# Nanobody edits against ribosomal silencing factor RsfS

The target is ribosomal silencing factor RsfS from Coxiellaceae.

Target sequence: MMSNALVKIIINTMRKHDGLRINNFNTTILSTLADYIIICSAVSERHASTLANKIVWQMKQCGTLCFSVEGNAKSGWILIDFLDIIVHIMLPDVRNFYNLEELWSM

Starting nanobody binder, numbered sequentially along the chain: QVQLQESGGGLVQPGGSLRLSCAASGSISSVYAIGWYRQPPGKQREWVATILFNGATMYADSVKGRFAISRDNAKNTVYLQMNDLKPEDTAVYYCNARQKGQGSWGQGTQVTVSS

Computed backbone of the complex, before any changes:
């Protein structure tokens, strides 16, 4: 399955499970670090865990296993690495502090 | 594919310090994230710390304030400075890195904290 189709699946999963402020960045031309960066907010640690679990499960059903999960819900920051696609799930204060989106906003 | 080599493990007394190194065969400036994991005896591998391409760091609660992850892009090496070591820090420590489309794990380095 093409990476852009997988991005749509991730975003739809985020929407279905009430992920907030969903942003998607196509970085294929701008960076060798990843093809896509997807960021959403969760309202709580439990919500972050639910979002992460649903995304990993849905991607597995599409034949895509994650390489790693960095961080955890308790830290307020979960990074799910699908190699070409990076998914960030962050509590709002953690997201505002690190401001990762500034790097990809153009 | 980036190849990774951990080093710096050993035997240390509680309260001691060690610095682990993860040397990469290629440029780490093109790597989105580099992580350290550990596998305690008889337990599952668990996440420890991560450093992103922009220098942002993430830590597991059990090591926050005691461990510091850093990187030296010129040497293509990531470090894990471990201070105030405790017996529960005893584990094989692994680093991982991935570039777009490829992921790698090191072979591990043993850290033993003997009470």
């Amino acid at each position: 399955m093409m990476s852009n189709a997988l991005v749509k699946i991730i975003i739809n999963t985020m929407r279905k499970h009430d992920g907030l402020r969903i942003n998607n960045f196509n970085t294929t031309i701008l960076s060798t670090l990843a093809d896509y960066i997807i960021i959403c907010s969760a309202v709580s640690e439990r919500h972050a865990s639910t979002l992460a679990n649903k995304i990993v499960w849905q991607m597995k059903q599409c034949g895509t296993l994650c390489f790693s999960v960095e961080g955890n819900a308790k830290s307020g920051w979960i990074l799910i690495d699908f190699l070409d696609i990076i998914v960030h799930i962050m509590l709002p204060d953690v997201r505002n502090f690190y401001n990762l989106e500034e790097l990809w906003s153009m | 594919q980036v190849q990774l080599q951990e080093s710096g493990g050993g035997l240390v007394q509680p309260g001691g310090s060690l610095r682990l190194s993860c040397a990469a065969s290629g440029s780490i400036s093109s790597v989105y994230a580099i992580g350290w994991y550990r596998q305690p005896p008889g337990k599952q591998r668990e996440w420890v710390a991560t450093i992103l391409f922009n220098g942002a760091t993430m830590y597991a609660d059990s090591v926050k304030g005691r461990f510091a992850i850093s990187r030296d892009n010129a040497k293509n090496t990531v470090y894990l400075q471990m201070n105030d070591l405790k017996p529960e820090d005893t584990a094989v420590y692994y680093c991982n890195a991935r570039q777009k489309g490829q992921g790698s794990w090191g072979q591990g380095t043993q850290v033993t904290v003997s009470s």

All structures and binding outcomes described here are computed predictions, and none comes from an experiment.

## Y32P

With Y32P, predicted binding comes out far weaker than for the parent, the starting nanobody. Binder Y32 in CDR1 lies against target strand residues I37, L79, I86 and H88, and hydrogen-bonds to H88. The mutant has no reliable bound pose. Proline removes both the aromatic ring and the hydroxyl, probably leaving this largely hydrophobic patch uncovered.

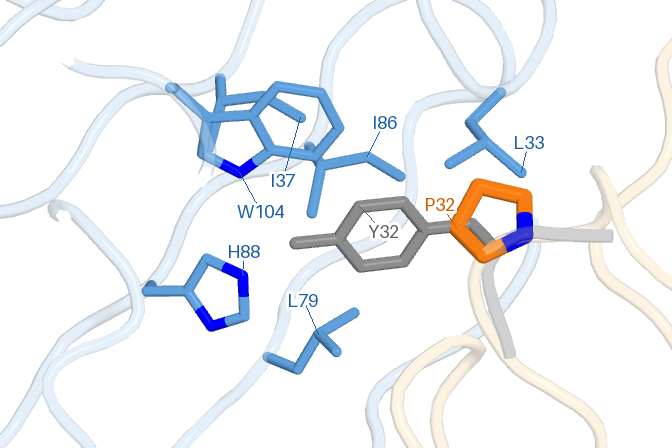
Y32P overlaid on the parent's pose near target I37, L79, I86 and H88, with the old side chain gray, the new one orange and target residues blue. Throughout, dashed lines are the polar contacts of just the one model drawn; the text counts only contacts that most of the models share.

## A56N

Introducing A56N is predicted to lower binding. Binder A56 in CDR2 rests against target W77 and Y98, whereas asparagine keeps only the Y98 contact. A small nonpolar side chain seems to fit beside these rings better than a larger, polar amide.

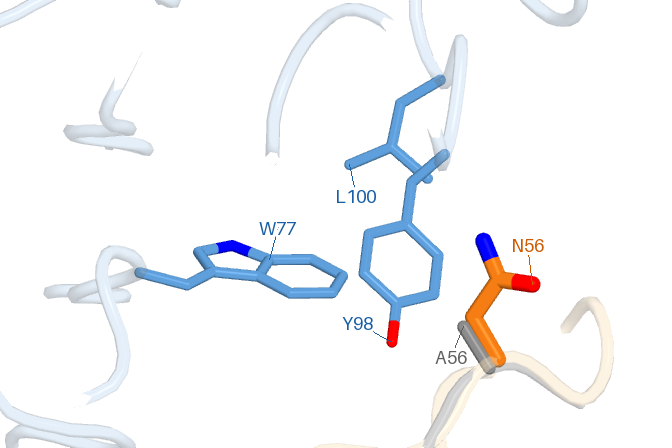
A56N beside target W77, Y98 and L100.

## V31A

Our model suggests that V31A has little effect on recognition of the target. Valine and alanine at this CDR1 position both merely graze target L33, so the shorter side chain appears to give up little. The parent keeps valine.

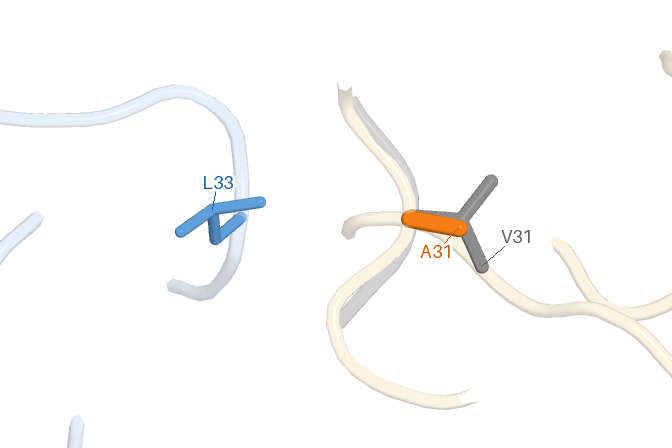
V31A beside target L33.

## K100N

The predicted effect of K100N on binding is unfavorable. Binder K100 in CDR3 meets a target loop, touching A34 and forming a salt bridge with D35. The shorter, neutral asparagine makes no lasting target contact. A new contact between binder S30 and target T32 apparently cannot make up for the lost charge pair.

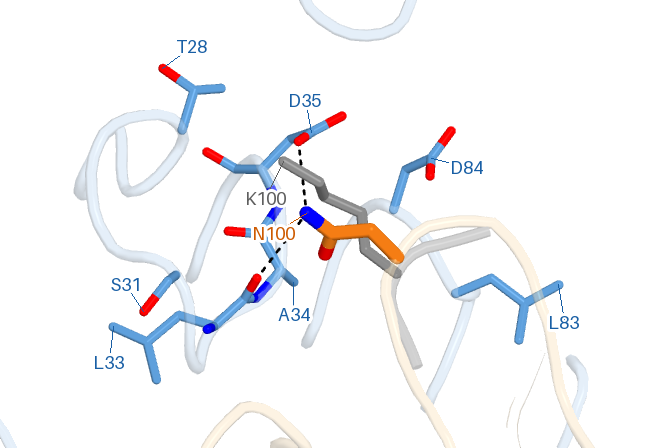
K100N near target L33, A34 and D35.

## T50H

With T50H, modelled binding comes out much weaker than for the parent. Histidine at this CDR2 position touches and hydrogen-bonds to target E70, as threonine does, and binder M58 gains a contact with target S75. The contacts do not explain the drop, although the bulkier ring may be hard to accommodate.

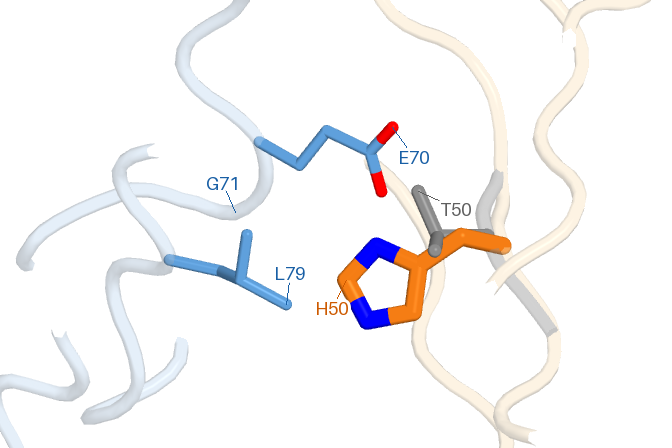
T50H near target E70, G71 and L79.

## M58S

Introducing M58S is expected to reduce binding. Serine still touches target W77, but offers far less nonpolar surface to the indole ring than the CDR2 methionine does. Binder framework residue Y37 also loses its hydrogen bond to target E70. Either change could contribute.

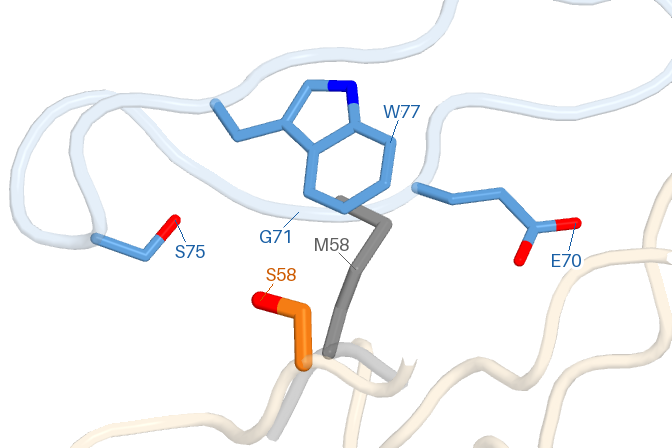
M58S near target E70, S75 and W77.

## K100V

Our model suggests that K100V severely hinders recognition of the target. The parent's lysine contacts target A34 and D35, while no dependable pose emerges for this mutant. Valine is short and nonpolar and cannot pair with a carboxylate. Together with K100N, this points to a need for reach and positive charge.

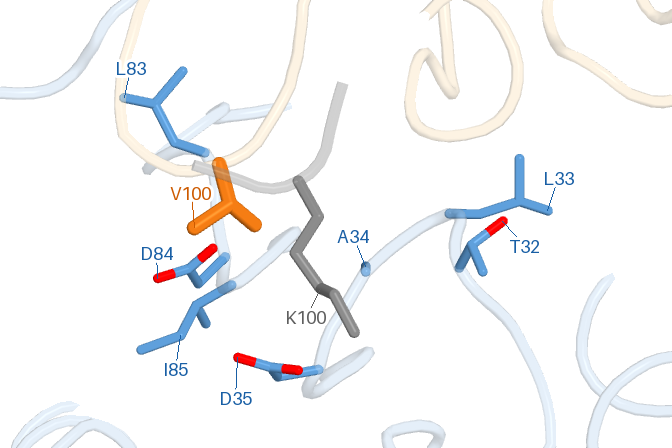
K100V overlaid on the parent's pose near target L33, A34 and D35.

## Y32I

The computed effect of Y32I on binding is strongly unfavorable. The model cannot place this mutant on the target with confidence. Isoleucine is hydrophobic, like much of the patch beneath the parent's tyrosine, but presumably lacks the reach to cover it and cannot hydrogen-bond to target H88.

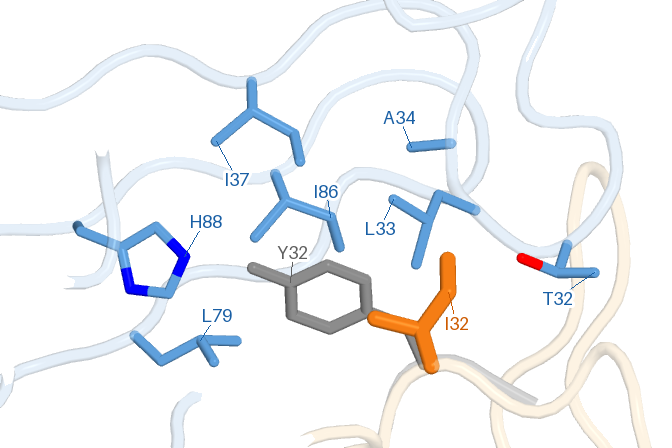
Y32I near target I37, L79, I86 and H88.

## Y32V

With Y32V, predicted binding falls far below that of the parent. The bound pose is again uncertain. Valine is smaller still than isoleucine and seems similarly unable to replace the tyrosine's contacts with target I37, L79, I86 and H88.

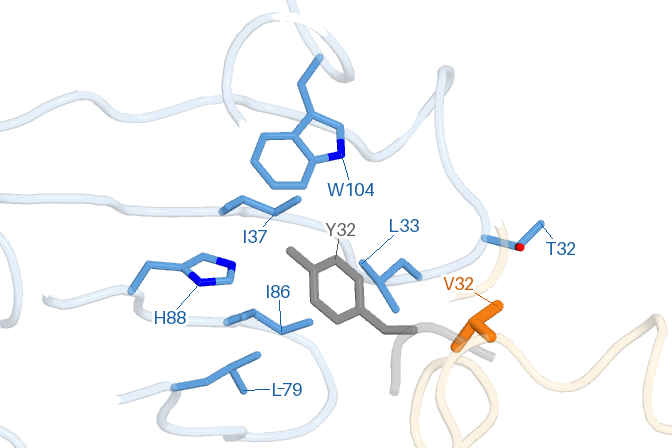
Y32V near target I37, L79, I86 and H88.

## Q102V

Introducing Q102V is predicted to weaken binding. Binder Q102 in CDR3 only brushes target L83, and valine makes no persistent contact. So small a change in contacts does not account for the result; a β-branched residue might alter the loop's preferred shape.

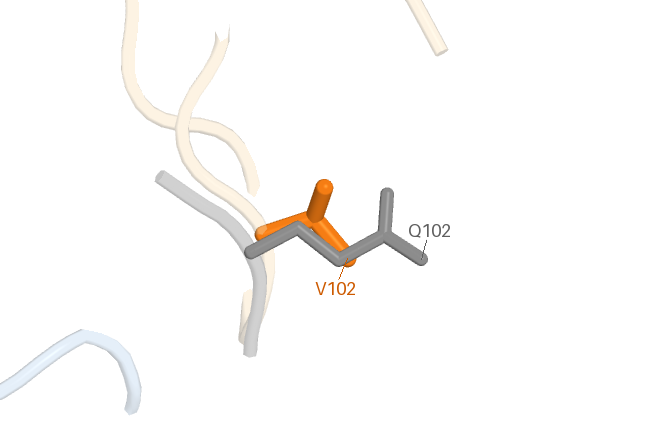
Q102V, with no target residue near enough to be shown.

## G103R

Our model suggests that G103R enhances recognition of the target. Binder G103 in CDR3 scarcely reaches target F67 and L83. Arginine lies against both, forms a salt bridge with target D81 and hydrogen-bonds to the L83 backbone. Its long aliphatic stem and charged tip appear well matched to an acid flanked by hydrophobic residues.

Elsewhere, binder S30 and M58 gain contacts with target T32 and L79, respectively, and binder D61 trades packing against target K74 for a hydrogen bond to N72. Binder T50 and F53 stop packing against target E70 and L33, respectively. This mutant becomes the parent.

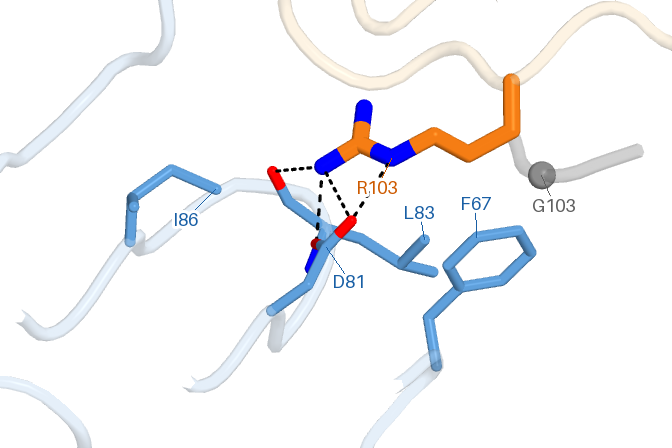
G103R near target F67, D81, L83 and I86.

## R98K

The predicted effect of R98K on binding is favorable. In the parent, this CDR3 arginine forms salt bridges with target E70 and D81. Lysine keeps the D81 pairing, touches target I86 and hydrogen-bonds to the target L83 backbone, while binder R103 now pairs with E70 as well as D81. The slimmer lysine may share this acidic site more easily with R103.

Binder Y32 also gains target A34 and binder F53 regains target L33, while binder S30 loses target T32 and binder K100 loses target S31. The mutant, carrying G103R and R98K, becomes the parent.

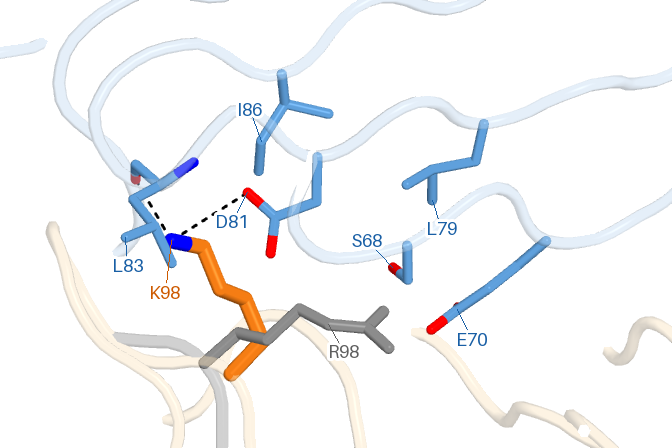
R98K near target S68, E70, D81, L83 and I86.

## R103H

With R103H, predicted binding comes out about equal to that of the parent. The parent's arginine touches target F67, hydrogen-bonds to S68 and forms salt bridges with E70 and D81. Histidine instead lies against target F67 and L83 and hydrogen-bonds to D81. Binder W47 gains a hydrogen bond to target E70, and binder K100 a contact with target S31. A polar ring thus seems able to substitute without a salt bridge, but the parent keeps arginine.

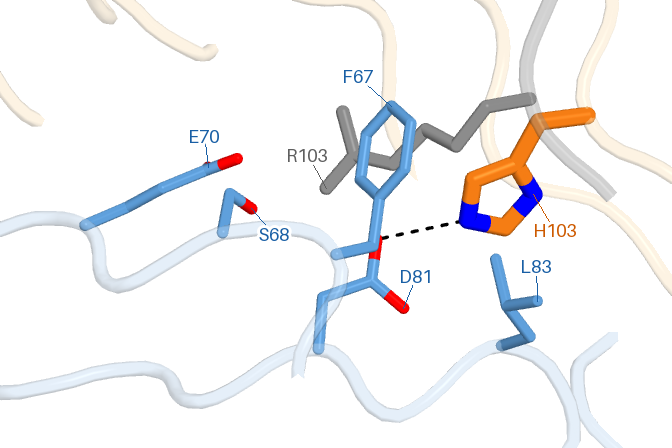
R103H near target F67, S68, E70, D81 and L83.

## Y32K

Introducing Y32K is expected to lower binding sharply. In the current parent, binder Y32 contacts target L33, A34, I37, I86, H88 and W104 and hydrogen-bonds to H88. Lysine exchanges all of this for a salt bridge with target D35. Binder F53 also loses target L33, and binder K100 loses its hold on target T28 and T32. The charge pair appears to be poor compensation for leaving the hydrophobic patch.

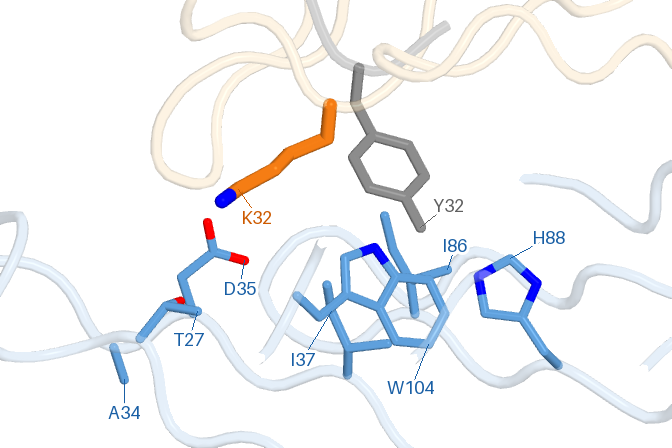
Y32K near target D35, I37, I86, H88 and W104.

## Y32A

Our model suggests that Y32A greatly impairs recognition of the target. Of the tyrosine's partners, alanine retains only target L33. Binder F53 also loses target L33 and W104, suggesting that the tyrosine helps seat this neighboring ring. A new hydrogen bond from the backbone of binder S30 to target T32 does not rescue the mutant.

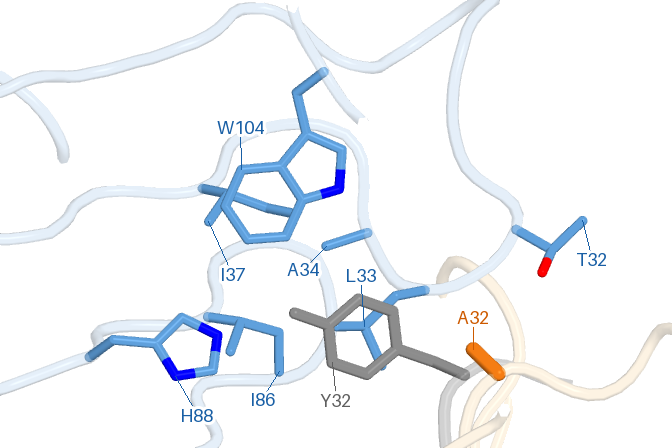
Y32A near target L33, I37, I86, H88 and W104.

## Y32M

The modelled effect of Y32M on binding is highly unfavorable. Methionine reaches target L33, L79 and I86, but lacks the tyrosine's contacts with A34, I37, H88 and W104. Binder K100 shifts from packing against target T28 toward T32 and L33, and the binder S30 backbone bonds to target T32. Even a long hydrophobic chain seems unable to replace a broad ring that also hydrogen-bonds to target H88.

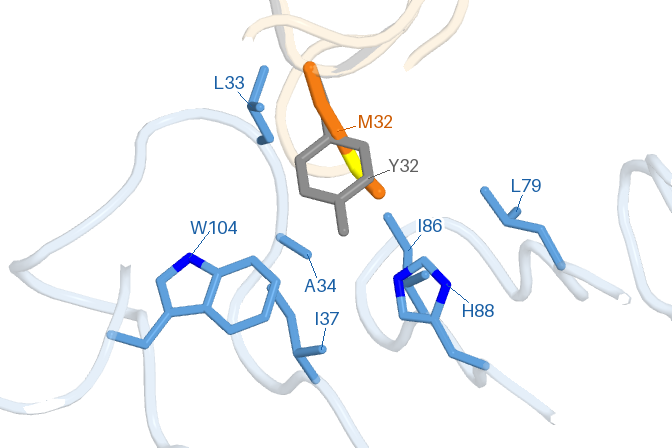
Y32M near target L33, I37, L79, I86 and H88.

## R103L

With R103L, computed binding comes out weaker than for the parent. Leucine touches target F67 and L83 but cannot make arginine's polar contacts with S68, E70 and D81. Binder Y32 and F53 lose target A34 and L33, respectively, while binder S30 and K100 gain contacts with target T32 and S31. Histidine has the same nonpolar partners as leucine and is tolerated, which suggests that a polar bond to target D81 matters here.

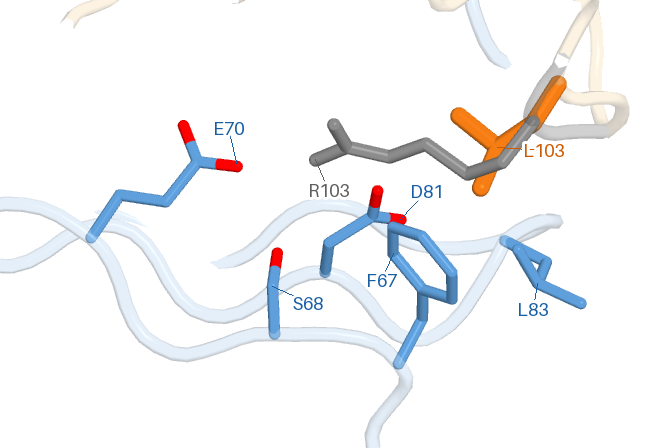
R103L near target F67, S68, E70, D81 and L83.

## K100R

Introducing K100R is predicted to raise binding. In the current parent, binder K100 lies along target T28, T32, A34 and D35 and hydrogen-bonds to the T28 backbone, but no longer forms a salt bridge with D35. Arginine keeps these contacts, restores the salt bridge and adds a backbone-to-backbone hydrogen bond with target L33. Its longer side chain and broad guanidinium group probably let it engage T28 and D35 together. The edit is retained.

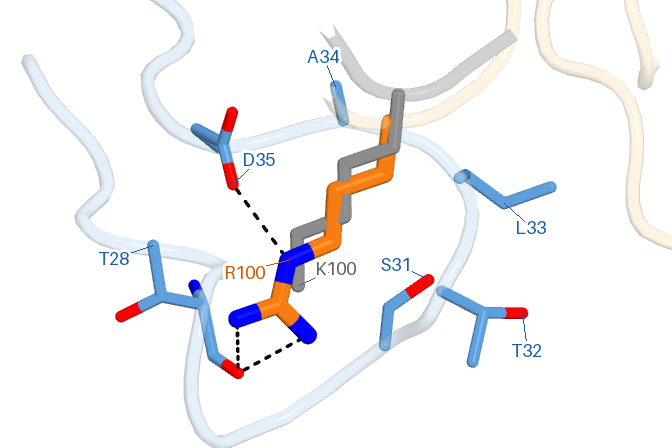
K100R near target T28, T32, L33, A34 and D35.

## The final design and what RsfS favors

The best design carries R98K, K100R and G103R, all in CDR3. It is predicted to bind far better than the starting nanobody, and its interface is modelled with confidence.

Final sequence: QVQLQESGGGLVQPGGSLRLSCAASGSISSVYAIGWYRQPPGKQREWVATILFNGATMYADSVKGRFAISRDNAKNTVYLQMNDLKPEDTAVYYCNAKQRGQRSWGQGTQVTVSS

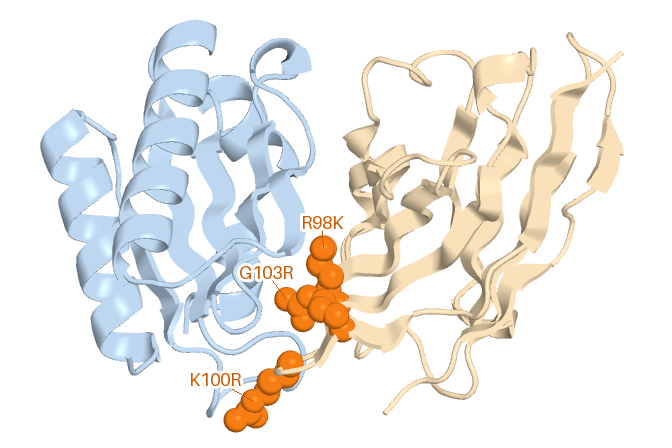
The final complex, with the target pale blue, the binder pale orange and side chains that differ from the start shown as orange spheres.

The predictions favor tyrosine at binder position 32, covering the target patch around L33, I37, I86 and W104 and hydrogen-bonding to H88. Every replacement tried is strongly disfavored. No other aromatic residue is among them, so the roles of ring and hydroxyl remain unseparated.

In CDR3, the predictions favor long, positively charged side chains facing the target's acids. Binder R100 pairs with target D35. In the final model, binder K98 pairs with target E70 and D81, and binder R103 with D81 while lying against F67 and L83. The two trade partners between models and may work as a unit. Histidine is about as good as arginine at binder position 103.

In CDR2, the predictions favor keeping threonine at binder position 50 to bond with target E70, and alanine at 56 and methionine at 58 against target W77. Binder L52 and F53 add hydrophobic contacts, and framework residues Y37 and W47 meet target E70, though none of these positions is varied. Binder position 31 tolerates alanine.

The binder edits to avoid, according to the predictions, are non-aromatic residues at 32, short neutral residues at 100, leucine at 103, valine at 102, histidine at 50, and polar replacements such as asparagine at 56 or serine at 58.